# Substitutions in an antibody Fv against a DUF3795 domain-containing protein

The target is a DUF3795 domain-containing protein from unclassified Candidatus Cloacimonadota.

Target sequence: MAKLLSACGLDCPTCECYLATISNDPEQKADIAKRWSTNYHAEIKAEDINCEGCMSTGKRFSWTEQCPIRACVVAKGYENCSQCADFPCPTNQFLYDAVPAAKLNIEELRK

Starting Fv, numbered sequentially along each chain: VH: EVQLVESGGGLVQPGGSLRLSCAASGFTIRFYVMHWVRQAPGKGLEWVASINLIGGSTSYADSVKGRFTISADTSKNTAYLQMNSLRAEDTAVYYCARDQQLFFSGYAEGTYLDYWGQGTLVTVSS VL: DIQMTQSPSSLSASVGDRVTITCRASQSTDNEVAWYQQKPGKAPKLLIYSDDNLASGVPSRFSGSRSGTDFTLTISSLQPEDFATYYCQQSDMKLTFGQGTKVEIK

All structures and binding effects described here are computed predictions, with no experimental measurement behind them.

## Heavy G106F and light L95F

The mutant combining heavy G106F with light L95F is predicted to bind better than the starting design. In CDR-H3, heavy G106 only grazes target L10, C15 and E16, whereas phenylalanine packs against target W36, F61, W63 and T64. A large nonpolar ring plausibly suits this aromatic cluster. In CDR-L3, light F95 turns a marginal contact with target H41 into packing. Either substitution could contribute, and both enter the parent sequence, the best design so far.

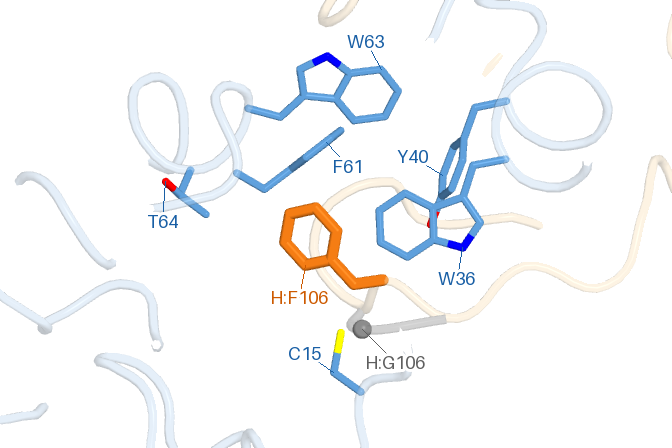
Heavy G106F near target W36, F61, W63 and T64, with the old side chain gray, the new one orange and target residues blue. Dashes in these pictures mark polar contacts in a single prediction; only those that persist from model to model count as bonds in the text.

## Heavy L102Y/S105V

Heavy L102Y/S105V gives a large predicted loss. Tyrosine keeps the leucine's contacts with target F94 and L95. Valine, replacing a loosely engaged serine, packs on target V99 and forms a backbone hydrogen bond to target Y40. These contacts do not explain the loss, and the pair is discarded.

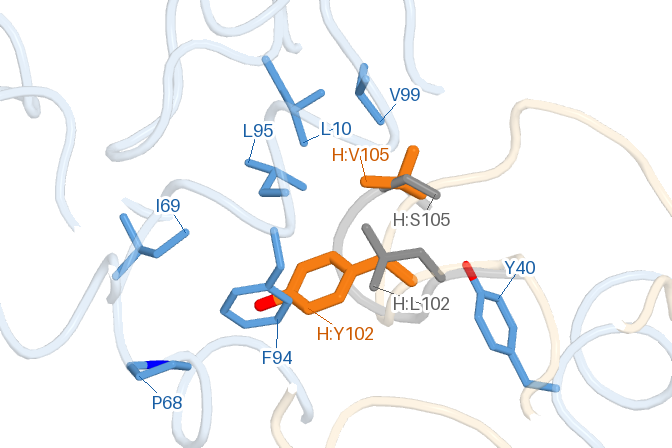
Heavy L102Y/S105V with target Y40, F94, L95 and V99.

## Heavy N52H/I54R/F103L/Y107E

This mutant, heavy N52H/I54R/F103L/Y107E, is far inferior by the score and is dropped. In the parent sequence, heavy N52 hydrogen-bonds to the backbone of target Y40, and heavy I54 packs on target W63 and Q66. Heavy F103 lies against target Y40 and W63, while heavy Y107 is peripheral. The mutant cannot be placed reliably on the target, so its contacts are unknown and no single substitution can be blamed.

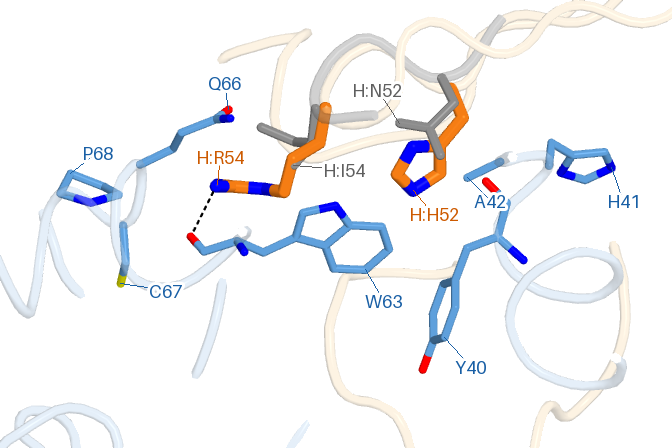
Heavy N52H/I54R near target Y40, H41, W63 and Q66.

## Heavy L102N

With heavy L102N alone, predicted binding is essentially unchanged. Asparagine retains contact with target F94 but gives up target L95, while heavy F104 gains packing on target P68. Leucine thus appears dispensable here despite its nonpolar neighbors. The parent sequence stays as it is.

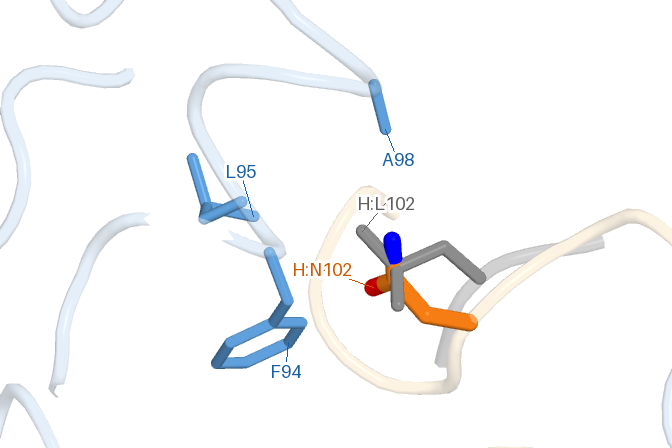
Heavy L102N beside target F94, L95 and A98.

## Heavy Y107T/A108L/G110S and light F95L

Combining heavy Y107T/A108L/G110S with light F95L is about neutral by the score, and the set is not adopted. Heavy position 107 remains marginal. Heavy L108 extends the alanine's packing on target N39 and Y40 to target R35 and W36, but heavy positions 108 and 110 both lose backbone hydrogen bonds to target N39. Light L95 and heavy S50 lose packing on target H41. The added and lost contacts may roughly cancel.

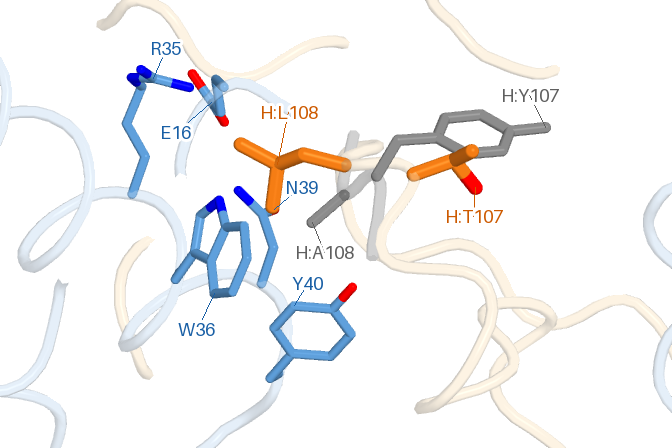
Heavy Y107T/A108L with target R35, W36, N39 and Y40.

## Heavy F31L/L102K

The heavy F31L/L102K mutant is predicted to bind much worse and is rejected. In CDR-H1, leucine preserves the phenylalanine's contacts with target P68 and F94. Heavy K102 leaves target F94 and L95 for target A98. A charge may fit this nonpolar patch less well than neutral asparagine does, although the smaller side chain at heavy 31 could also be responsible.

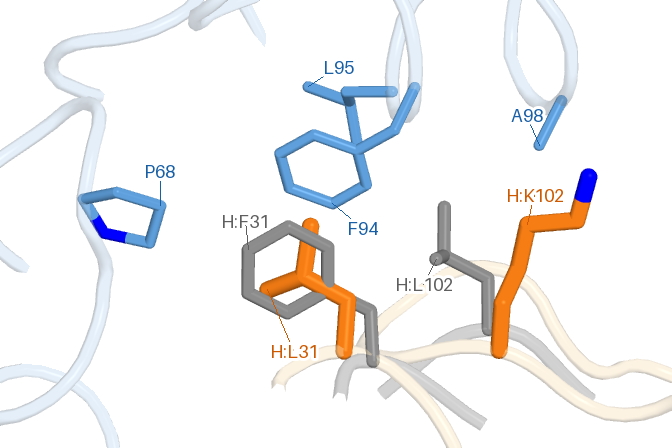
Heavy F31L/L102K near target P68, F94, L95 and A98.

## Heavy S50P/L53Y/F106T and light D92L

A large predicted loss follows heavy S50P/L53Y/F106T with light D92L, so none is kept. Heavy P50 still packs on target H41, heavy Y53 gains target A42 and W63, and light position 92 stays at the fringe of target T38. Heavy T106 abandons the aromatic cluster and only brushes target C15. The binding pose also shifts, and heavy I54 loses its packing on target W63 and its backbone hydrogen bond to target Q66. Removing the ring at heavy 106 is a plausible cause, though it is not isolated.

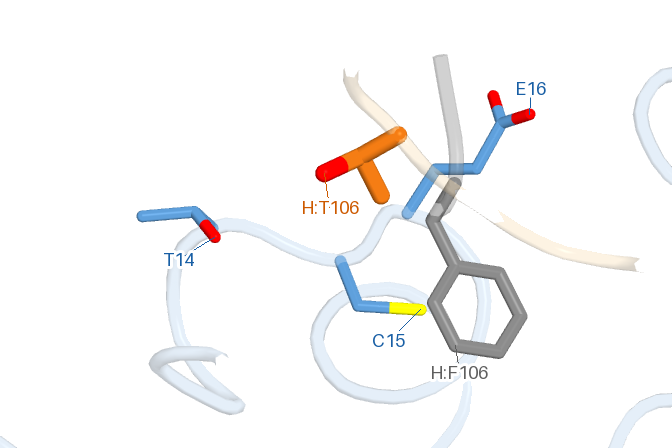
Heavy F106T near target T14, C15 and E16, with the old binder superimposed on the new pose.

## Heavy I54T/S59Q/Q101W/L102M

By the score, heavy I54T/S59Q/Q101W/L102M is far inferior to the parent sequence, which is retained. Heavy T54 keeps target W63 but loses packing on target Q66, and heavy Q59 gains packing on target H41. Heavy W101 reaches target L95, A98 and V99, while heavy position 102 moves from target F94 and L95 to target Y40 and W63. Hydrogen bonds from heavy G110 to target N39 and from heavy T111 to target H41 disappear. The bulky tryptophan may rearrange CDR-H3 at a cost that its new packing cannot repay.

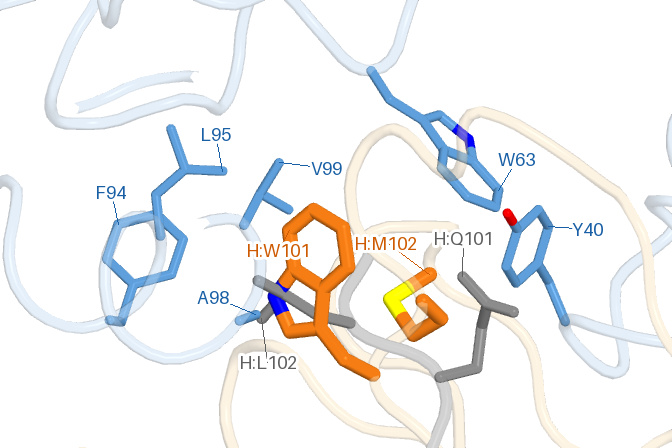
Heavy Q101W/L102M among target Y40, W63, F94, L95, A98 and V99.

## Heavy D99G/S105N

Heavy D99G/S105N is predicted to bind worse and is set aside. Glycine loses the aspartate's faint contacts with target N39 and H41. Heavy N105 packs on target W36, away from the serine's neighbors, and heavy T111 loses its hydrogen bond to target H41. One interpretation is that the original residues help shape CDR-H3 while touching little of the target.

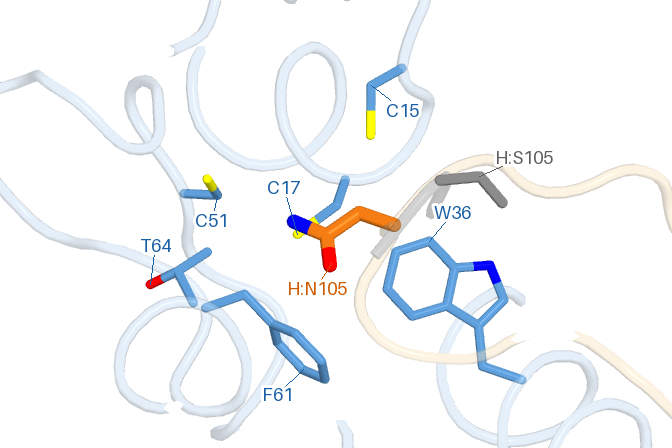
Heavy S105N near target W36, F61 and T64, with the old binder superimposed on the new pose.

## Heavy N52W/F104Q

Introducing heavy N52W/F104Q produces a large predicted loss. Tryptophan packs on target Y40 and W63 but forfeits the asparagine's hydrogen bond to the target Y40 backbone. Heavy Q104 contacts target L10 in place of target Q66, C67 and F94. New hydrogen bonds elsewhere apparently cannot make up for losing a polar anchor and a well-packed ring together. The parent sequence keeps both original residues.

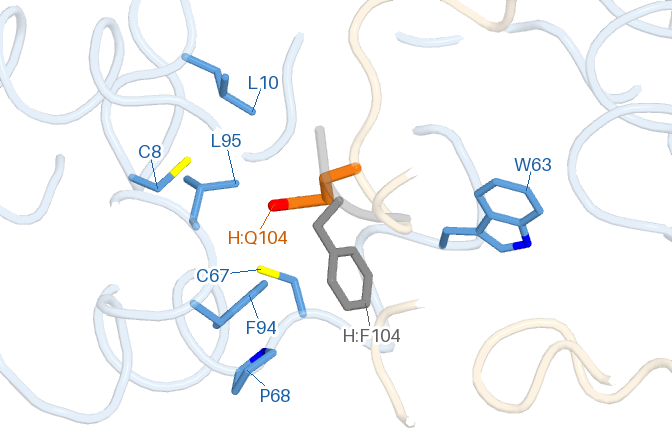
Heavy F104Q with target L10, W63, C67, P68 and F94.

## Heavy F103L

On its own, heavy F103L yields a predicted gain and joins the parent sequence. Leucine packs on target Y40 and W63 just as phenylalanine does, and heavy L102 gains contact with target A98. The smaller, more flexible side chain may fit more easily against these two rings. Its earlier appearance alongside heavy N52H/I54R/Y107E shows how a favorable substitution can be hidden within an unfavorable set.

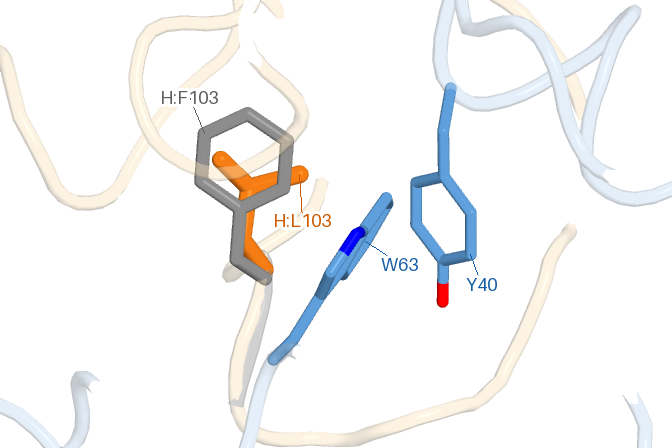
Heavy F103L against target Y40 and W63.

## Heavy S57Y/Q101N/L102N and light E32Y

The mutant with heavy S57Y/Q101N/L102N and light E32Y is superior by the score and becomes the parent sequence. In CDR-H2, heavy Y57 preserves the serine's contact with target A42 and its hydrogen bond to the target E43 backbone, and adds packing on that glutamate. Heavy N101 keeps the glutamine's hydrogen bond to the target N39 backbone and its packing on target Y40. Heavy N102 retains target F94 and A98 but releases target L95. Light position 32 has no persistent target contact with either side chain.

Heavy T111 also gains packing on target N39 and H41. Closer coverage of the target's N39 to E43 segment may explain the gain, but no one substitution can be credited.

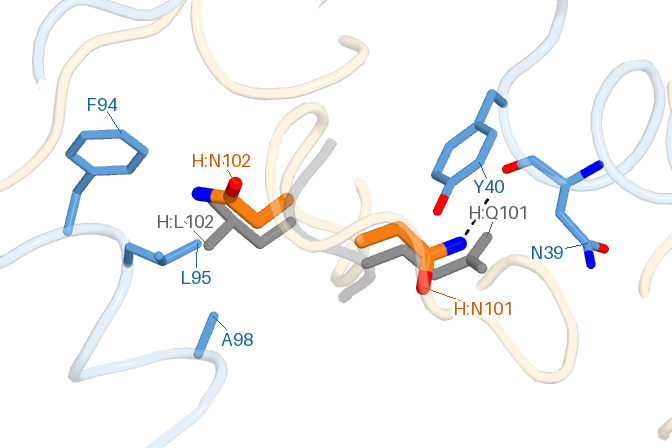
Heavy Q101N/L102N near target N39, Y40, F94, L95 and A98.

## Heavy S105T

Heavy S105T makes no appreciable difference to predicted binding and is not carried forward. Threonine's extra methyl group accompanies firmer packing on target L10, L95 and V99, and its backbone hydrogen-bonds to target Y40. However, heavy N101 loses its bond to target N39, and heavy V33 and S50 lose packing on target Y40 and H41, respectively. The local gains may simply be offset.

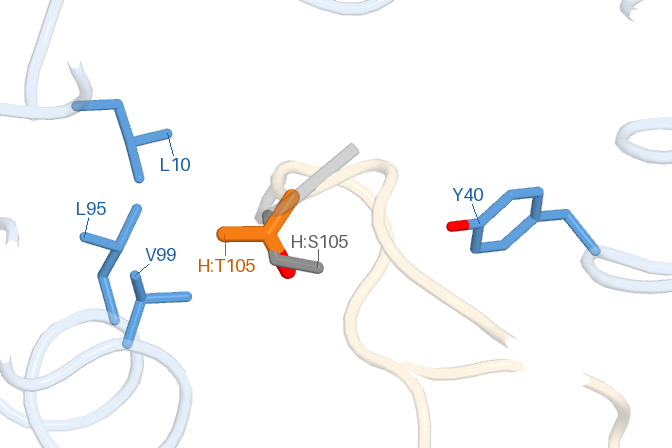
Heavy S105T with target L10, Y40, L95 and V99.

## Heavy G110P and light N53K

Pairing heavy G110P with light N53K leaves the score about level. Proline, like glycine, only skims target N39, and light position 53 in CDR-L2 stays off the interface. Elsewhere, heavy D99 gains a hydrogen bond to target H41 while heavy R30 loses one to target Q66. The parent sequence is unchanged.

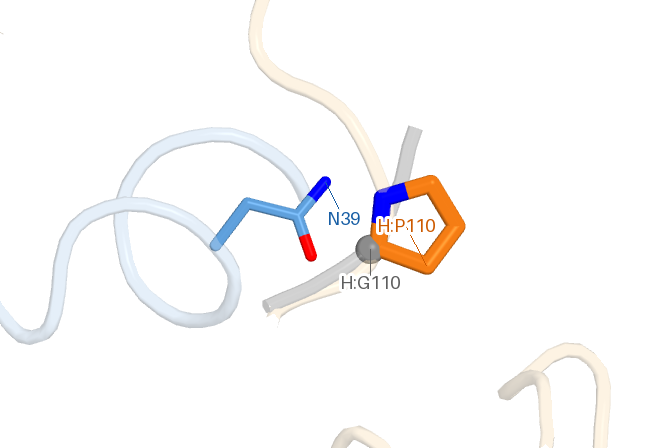
Heavy G110P beside target N39.

## Heavy G55A

The heavy G55A mutant is predicted to bind about as well as the parent sequence, which stands. Alanine packs on target W63, which glycine scarcely reaches, but nearby heavy Y57 loses its hydrogen bond to the target E43 backbone. This looks like an even exchange.

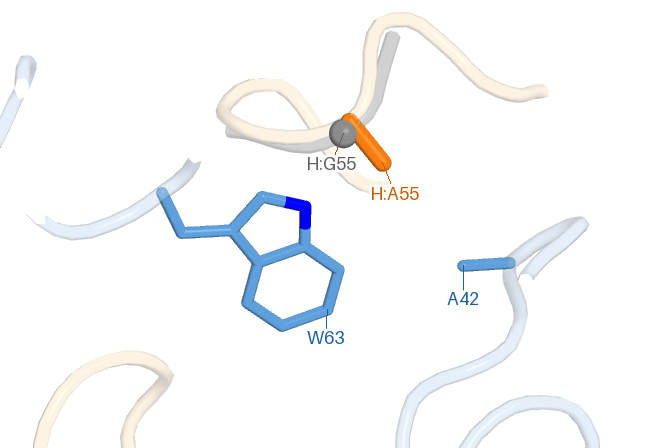
Heavy G55A near target A42 and W63.

## Heavy A108P

Heavy A108P brings neither a predicted gain nor a loss, and alanine is retained. Proline adds packing on target W36 to the existing contacts with target N39 and Y40. The backbone hydrogen bond to target N39 disappears, consistent with proline's lack of an amide hydrogen, and this may cancel the extra packing.

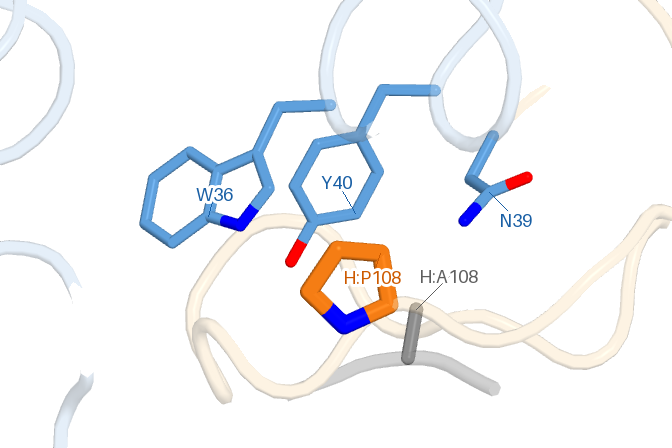
Heavy A108P against target W36, N39 and Y40.

## The resulting design

The best design carries heavy S57Y/Q101N/L102N/F103L/G106F and light E32Y/L95F. It is predicted to bind far better than the starting Fv, and its interface is modelled with confidence.

Final sequence: VH: EVQLVESGGGLVQPGGSLRLSCAASGFTIRFYVMHWVRQAPGKGLEWVASINLIGGYTSYADSVKGRFTISADTSKNTAYLQMNSLRAEDTAVYYCARDQNNLFSFYAEGTYLDYWGQGTLVTVSS VL: DIQMTQSPSSLSASVGDRVTITCRASQSTDNYVAWYQQKPGKAPKLLIYSDDNLASGVPSRFSGSRSGTDFTLTISSLQPEDFATYYCQQSDMKFTFGQGTKVEIK

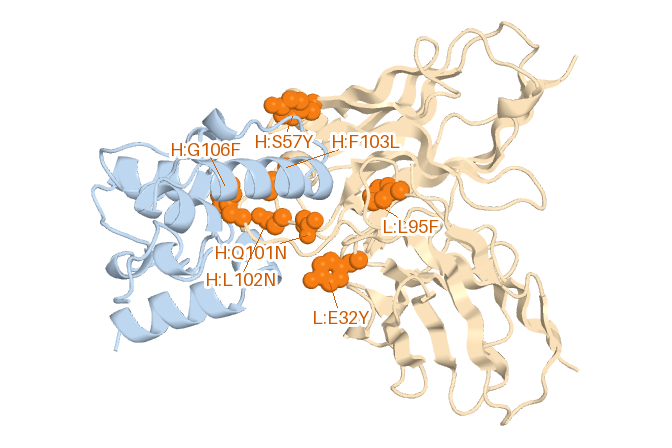
The final complex, with the target pale blue, the binder pale orange and side chains that differ from the start as orange spheres.

## What this target asks of a binder

The predictions favor nonpolar side chains sized to the target's aromatic surfaces. Heavy F106 covers target W36, F61, W63 and T64, while heavy F31 and F104 meet target P68 and F94. Heavy I54 packs on target W63 and Q66. At heavy 103, against target Y40 and W63, leucine is preferred to phenylalanine, the only gain traced to a single substitution.

Along target N39 to E43, the favored design combines packing with hydrogen bonds. Heavy N52, Y57 and N101 bond to the target's backbone, heavy T111 bonds to target H41, and light M93 and F95 pack on that histidine. Heavy 102 accepts either leucine or asparagine beside target F94.

The predictions argue for caution in removing the rings at heavy 31, 104 or 106, enlarging heavy 52 or 101, or placing tyrosine or lysine at heavy 102, although each of these is tested only in combination. Extra packing at heavy 55, 105 or 108 brings no predicted benefit in the mutants examined, where it comes with lost hydrogen bonds or other unfavorable changes.